Q: What surface does this nanobody cover on its target, a type II toxin-antitoxin system MqsA family antitoxin from Candidatus Accumulibacter?

Target: MKCPICRHGETRPGAVTVPLECGGMTIVFREVPALVCENCGEAFHDEAVTASLLKQAEQAAAAGVEIDVRRFAVAA

Starting nanobody: QVQLQESGGGLVQAGSSLRLACAATGSSFILDFMGWYRQAPGKQRGMVAIIERNGDPDYADSVKGRFTISRDNAKNTVYLQMNSLKPEDTATYYCHAIRRSYLGGSGLYIHYWGQGTQVTVSS

This is the structural model for those sequences.
């Protein structure tokens, strides 16, 4: 897919690190699936992936987590 | 959950016009980018046209001057007016949309695909 942001690169399946901050908590998700532009580095996620990130972050904040680093779970 | 629904495809003769529409449902937010990609049998999916939230369009060279993309932000709908159709325009046309979502202070792009609508141009 040609990247719609920079309009020069092709996107390829890859993984990116996504840091999130919620109510004074910081959580970093490593290896989050995305299509990644080879030229500008922008990443595009399916909605199911971002919904999972939000749910996990909300659960961690509710449990009193202040800082955490996790590998995002990918289907085998 | 956002779903993209294409309409307006069909079988037409060369030189004819078609207008495609794609409505985004299940969304209360304006999509930052909407556009059309097409795929002919045995080929990879290629960009046809994209349009930003502010109405700025971009086109593949092969369709410039013949196709016009537009959007109605109130309806979350993108249109593709296809004039002077040629047999090489025959393809499945897919709607694509992107929103920017600020999740935990990070800006993320979330993207969606439609199921496609067939356009066939006979000589």
């Amino acid at each position: 897919m040609k990247c719609p942001i920079c309009r020069h690169g092709e996107t390829r399946p890859g993984a990116v690190t996504v840091p999130l901050e919620c109510g004074g908590m910081t959580i970093v998700f490593r290896e989050v699936p995305a299509l990644v532009c080879e030229n500008c580095g922008e990443a595009f996620h399916d909605e199911a992936v971002t919904a999972s990130l939000l749910k996990q972050a909300e659960q961690a904040a509710a449990a009193g987590v202040e800082i955490d680093v996790r590998r995002f779970a990918v289907a085998a | 959950q956002v779903q993209l629904q294409e309409s307006g495809g069909g079988l037409v003769q060369a030189g004819s016009s078609l207008r495609l529409a794609c409505a985004a449902t299940g969304s209360s937010f304006i999509l930052d980018f909407m556009g059309w990609y097409r795929q002919a049998p045995g080929k990879q999916r290629g960009m046809v046209a994209i349009i930003e939230r502010n109405g700025d369009p971009d086109y593949a060279d092969s369709v410039k001057g013949r196709f016009t993309i537009s959007r109605d932000n109130a309806k979350n709908t993108v249109y593709l007016q296809m004039n002077s159709l040629k047999p090489e325009d025959t393809a499945t046309y897919y709607c694509h949309a992107i929103r920017r979502s600020y999740l935990g202070g990070s800006g993320l792009y979330i993207h969606y695909w439609g199921q496609g609508t067939q356009v066939t141009v006979s000589s």

A: It covers the target's N-terminal loop, from Met1 to Arg7, the strands around Leu20 and Phe44, and a helical face bearing Glu47, Thr50 and Leu54. The nanobody's framework, CDR1 and CDR2 meet the loop, while CDR3 lies along the strands and helix. Numbering is sequential along each chain, with no antibody scheme. All structures and effects on binding here are computed, not measured.

Q: The starting nanobody is the template, the best design so far. Is F33S/Y109D/Y112N predicted to be favourable for binding? Phe33 in CDR1 touches target Ile5. In CDR3, Tyr109 lies against target Ile5, Glu42 and Phe44 and pairs backbones with His45, while Tyr112 touches target Glu47.

A: It is predicted to be strongly unfavourable, and no reliable pose emerges. Trading three aromatic rings for small polar groups probably strips away hydrophobic packing, though their individual effects are unknown.

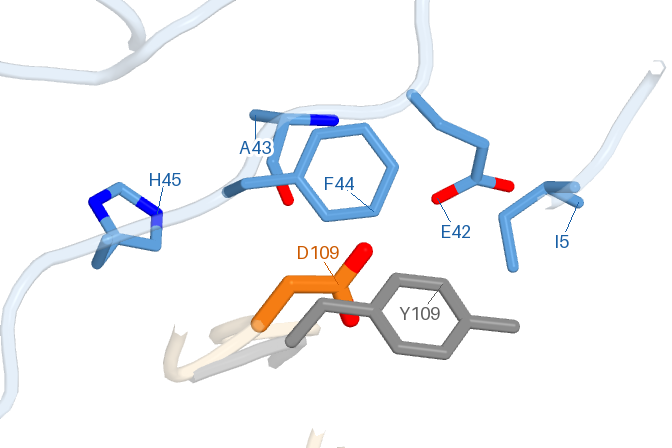
Y109D, laid onto the template's pose, near target Ile5, Glu42 and Phe44, with the old side chain gray, the new orange and target residues blue. Only one of the repeated predictions is pictured each time, with dashes for its possible hydrogen bonds; a bond that most other predictions lack is treated as absent in the text.

Q: Which way does L103I/I110P/Y112T shift computed affinity? In CDR3, Leu103 contacts target Leu20, Thr50 and Leu54, Ile110 contacts target Glu47 and Thr50, and Tyr112 also meets Glu47.

A: Neither way; predicted affinity is about unchanged. Ile103 loses target Thr50, Pro110 keeps only Thr50, and Thr112 just grazes Glu47. The binder's Leu108 also leaves target Val18 and His45, so these contacts appear to have some slack.

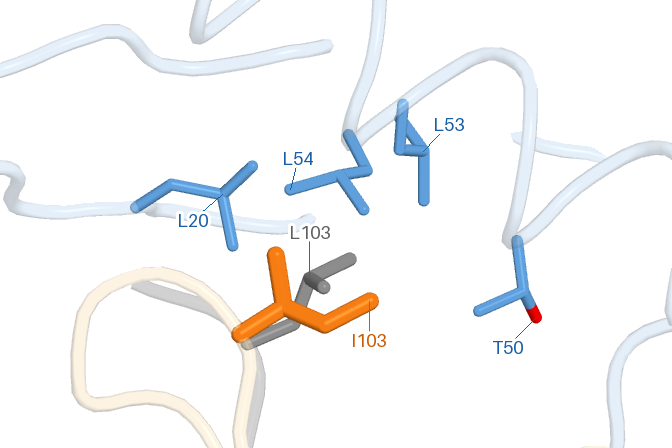
L103I beside target Leu20, Thr50 and Leu54.

Q: Is F33E/G104K/Y109L expected to hold the target more firmly? Phe33 and Tyr109 share target Ile5, and Gly104 in CDR3 makes a backbone hydrogen bond with target Glu21.

A: No, far less firmly in the prediction, which finds no dependable pose. Losing both rings around target Ile5 and putting charges near nonpolar surface are plausible causes.

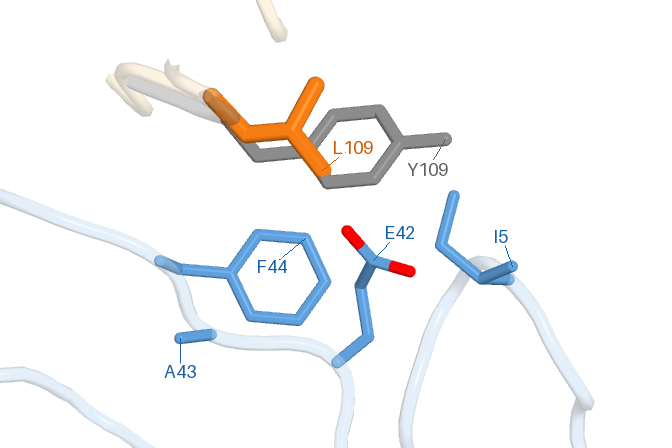
Y109L beside target Ile5, Glu42 and Phe44.

Q: Is F33V/G104Y/Y109D favourable? It replaces the same rings on target Ile5 and the glycine bonded to target Glu21.

A: It is computed to be very unfavourable, again without a trustworthy pose. Valine is hydrophobic but short, and Asp109 would bring negative charge near target Glu42. Either could matter, as could the bulk of Tyr104.

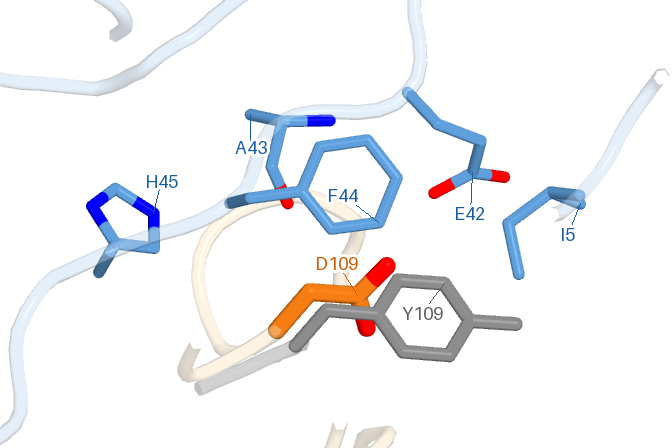
Y109D, laid onto the template's pose, near target Ile5, Glu42, Phe44 and His45.

Q: Where does D58L/G104L move modelled affinity? Asp58 in CDR2 forms a salt bridge with target Arg7, and Gly104 offers only its backbone to target Glu21.

A: Upward, by prediction, and this variant becomes the template. Leu104 keeps the backbone bond and adds packing against target Leu20, Cys22 and Leu54. Leu58 gives up the salt bridge but still rests on target Arg7. The binder's Ile50 gains target Lys2, while its Trp113 loses target Met1. Covering a hydrophobic patch that glycine left bare is a likely benefit, although neither replacement appears alone.

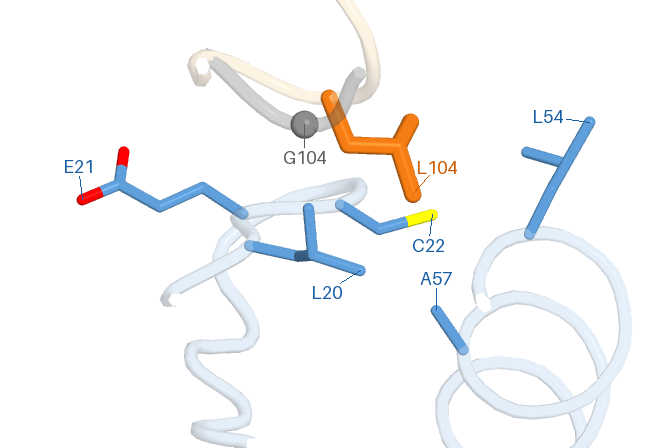
G104L beside target Leu20, Glu21, Cys22 and Leu54.

Q: Is I110V/Y112F predicted to grip more firmly than this template? Ile110 touches target Glu47 and Thr50, and Tyr112 touches Glu47.

A: No, about as firmly in the model, so the template stays. Both new residues keep those contacts, suggesting that the missing methyl and hydroxyl groups contribute little.

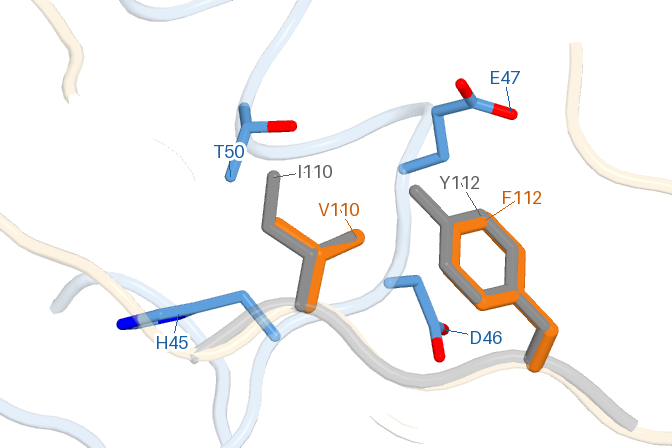
I110V/Y112F beside target Glu47 and Thr50.

Q: Is R100E/L104M/Y109L favourable or unfavourable? Arg100 in CDR3 brushes target Glu42, Leu104 covers the target's Leu20 patch, and Tyr109 spans target Ile5, Glu42 and Phe44.

A: Strongly unfavourable, the prediction says. Yet Met104 reaches further, to target Ala57 and Glu58, and Leu109 keeps the tyrosine's partners. Glu100 makes no lasting contact, and the binder's Ile50 loses target Lys2. The contacts explain little; repulsion from target Glu42 or poorer filling without the ring might be responsible.

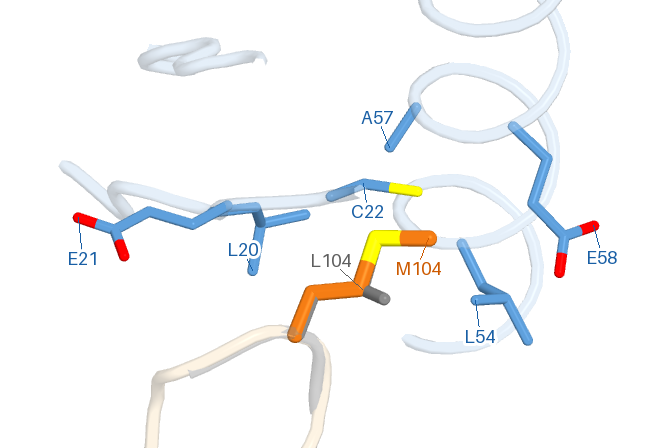
L104M beside target Leu20, Cys22, Leu54, Ala57 and Glu58.

Q: Which way does L103I/I110V/Y112F take predicted affinity? Leu103 lies on target Leu20, Thr50 and Leu54, with Ile110 on target Glu47 and Thr50 and Tyr112 on Glu47.

A: Neither way; computed affinity stays about level. These conservative replacements keep their partners. Hydrogen bonds from the binder's Leu104 to target Glu21 and from its Ser106 to target Pro19 disappear, apparently at little net cost.

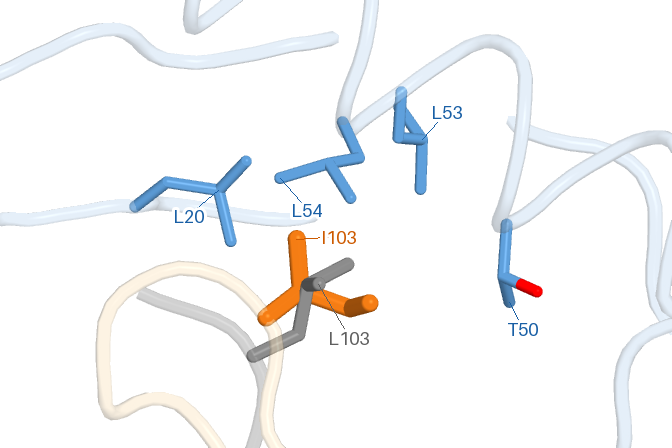
L103I beside target Leu20, Thr50, Leu53 and Leu54.

Q: Is P57A/S106P/G107P predicted to bind more firmly? Pro57 in CDR2 grazes target Arg7. In CDR3, Ser106 hydrogen-bonds to the backbone of target Pro19, and Gly107 has no regular partner.

A: No, the predicted hold is weaker. Ala57 still grazes Arg7, Pro106 cannot donate the hydrogen bond, and Pro107 stays out of contact. The binder's Leu103 loses target Leu54, and its Leu108 loses target His45. Since the Ser106 bond seemed dispensable before, consecutive prolines may be distorting the loop.

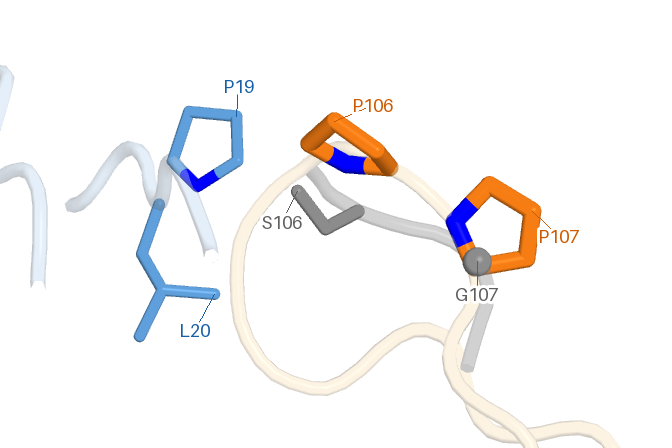
S106P/G107P beside target Pro19 and Leu20.

Q: Is S28K/L103I favourable? Ser28 in CDR1 makes no sustained contact, while Leu103 meets target Leu20, Thr50 and Leu54.

A: It looks neutral in the prediction. Lys28 stays off the target, and Ile103 keeps Thr50 and Leu54 but loses Leu20. Either branched shape seems acceptable there.

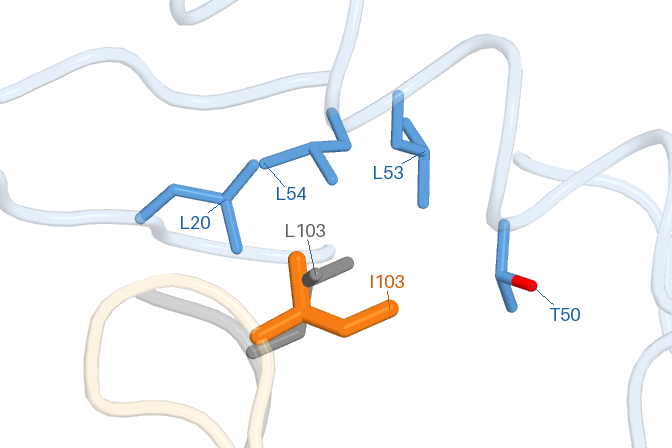
L103I near target Leu20, Thr50 and Leu54.

Q: How does Y102G/L103I/G107I shift computed affinity? Leu103 has those same partners, while Tyr102 and Gly107 in CDR3 have no steady ones.

A: Upward; affinity is expected to rise, and this becomes the template. Gly102 and Ile107 make no lasting contact, and Ile103 touches only target Thr50, so contacts do not explain the gain. As L103I appears in several neutral variants, its companions may help by changing the loop's preferred shape.

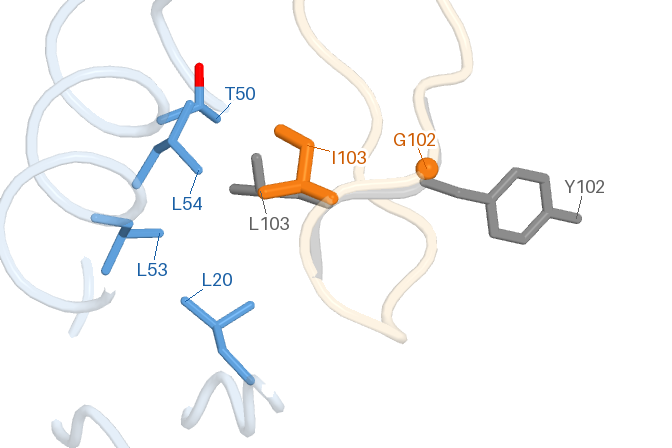
L103I and Y102G near target Leu20, Thr50 and Leu54.

Q: Is F33S/D56E/I110L expected to hold more firmly than the new template? Phe33 now covers target Pro4 and Ile5. Asp56 in CDR2 engages target Arg7 through a salt bridge and a backbone hydrogen bond, and Ile110 touches target Glu47 and Thr50.

A: No, much less firmly as modelled. Ser33 only skims Pro4, Glu56 keeps the salt bridge alone, and Leu110 retains its contacts. Among smaller shifts, the binder's Ile50 loses target Lys2. Uncovering target Pro4 and Ile5 is a likely cost, though it is not isolated.

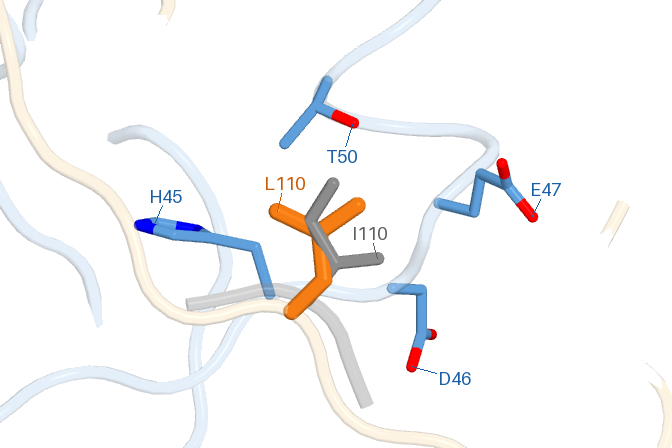
I110L beside target Glu47 and Thr50.

Q: Is L58Y/I107P favourable? Leu58 rests on target Arg7, and Ile107 has no steady partner.

A: It is predicted to be markedly unfavourable. Tyr58 still touches Arg7 and Pro107 remains out of contact. However, the binder's Asp56 loses its bonds to Arg7 and its Ile50 loses target Lys2, although Trp113 regains target Met1. The ring may disturb CDR2, or proline may constrain CDR3.

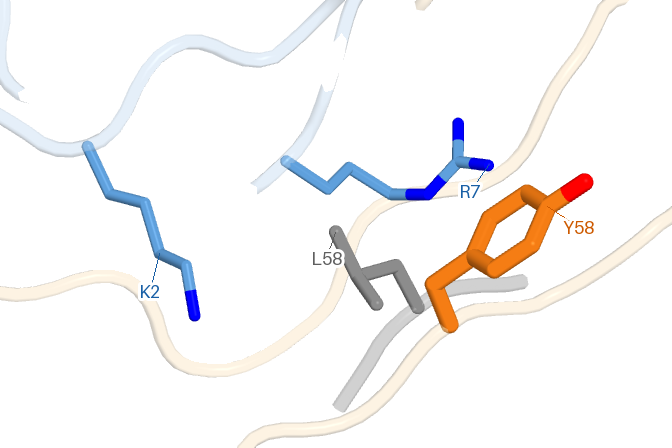
L58Y beside target Lys2 and Arg7.

Q: In which direction does F33Y/D56F/I110F send modelled affinity? Phe33 covers target Pro4 and Ile5, Asp56 pairs with target Arg7, and Ile110 meets target Glu47 and Thr50.

A: Sharply downward, by prediction. Tyr33 keeps its contacts, while Phe56 swaps the salt bridge for packing and retains the backbone bond. Phe110 loses Glu47. The binder's Leu108 leaves target His45, though its Ile103 regains target Leu54. The larger side chains may fit poorly, but no single cause stands out.

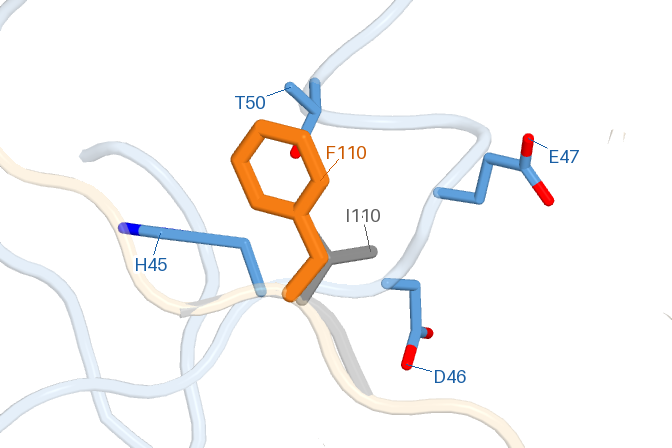
I110F beside target His45, Glu47 and Thr50.

Q: Is L31M/P57Y/Y112F predicted to leave the target more firmly bound? Leu31 in CDR1 has no stable contact, Pro57 brushes target Arg7, and Tyr112 lies on target Glu47.

A: Yes, more firmly in the prediction, making this the template. Tyr57 forms a backbone hydrogen bond to Arg7, while the binder's Asp56 loses its bonds to that residue. Phe112 stays on Glu47, which gains a hydrogen bond from the backbone of binder Val2, and Met31 remains off the target. With Y112F present in neutral variants, a rearranged CDR2 is a plausible but unproven explanation.

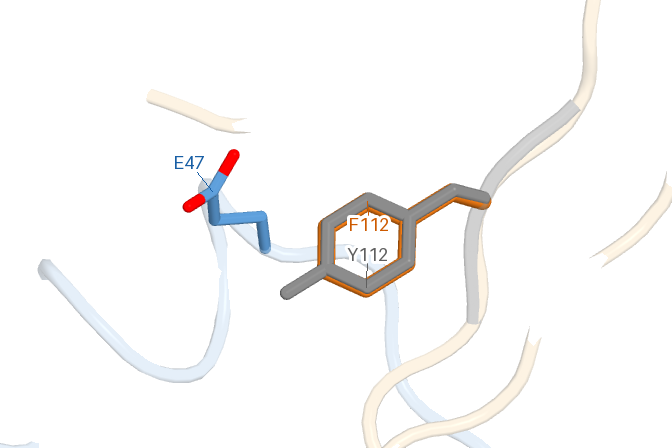
Y112F beside target Glu47.

Q: Is E52Y/L58D/L108T favourable? Glu52 in CDR2 forms a salt bridge with target Arg7, Leu58 now contacts target Lys2 and Arg7, and Leu108 in CDR3 lies on target Val18 and His45.

A: It is computed to be highly unfavourable, despite new polar contacts. Tyr52 touches target Pro4 and hydrogen-bonds to Arg7, Asp58 forms salt bridges with Lys2 and Arg7, and the binder's Asp56 pairs with Arg7 again. But Thr108 only grazes His45, and the binder's Ile50 loses Pro4. Exposed salt bridges may not repay the lost packing and the loss of Glu52.

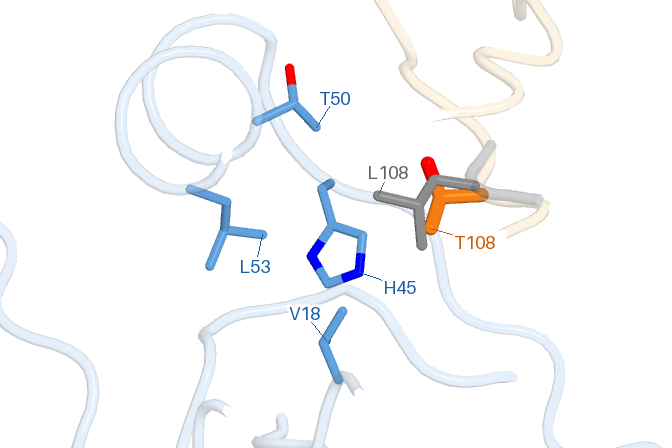
L108T near target Val18 and His45.

Q: Which design is best overall?

A: The template carrying L31M/P57Y/D58L/Y102G/L103I/G104L/G107I/Y112F, predicted to bind far better than the start, with a confidently modelled interface.

Final nanobody: QVQLQESGGGLVQAGSSLRLACAATGSSFIMDFMGWYRQAPGKQRGMVAIIERNGDYLYADSVKGRFTISRDNAKNTVYLQMNSLKPEDTATYYCHAIRRSGILGSILYIHFWGQGTQVTVSS

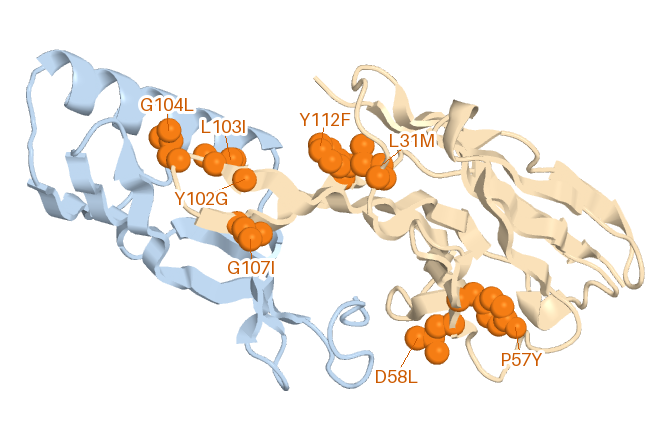
The whole final complex, target pale blue and binder pale orange, with side chains that differ from the start as orange spheres.

Q: What does this target want from a binder?

A: The predictions favor hydrophobic coverage anchored by backbone pairing. On the binder, that means Phe33 over target Pro4 and Ile5, Tyr109 against target Ile5 and Phe44, and Leu104 on target Leu20, Cys22 and Leu54. Binder Tyr109 and His111 pair backbones with target His45, with Leu108 packed alongside. Around target Lys2 and Arg7, the favored binder combines acidic Glu52, Tyr57 and aliphatic Leu58.

Binder positions 103, 110 and 112 look more forgiving, accepting leucine or isoleucine, isoleucine or valine, and tyrosine or phenylalanine, respectively. The predictions argue against replacing Phe33 or Tyr109, putting proline at 107, or trading hydrophobic packing for extra salt bridges. Because every variant combines replacements, these preferences for individual positions remain inferences.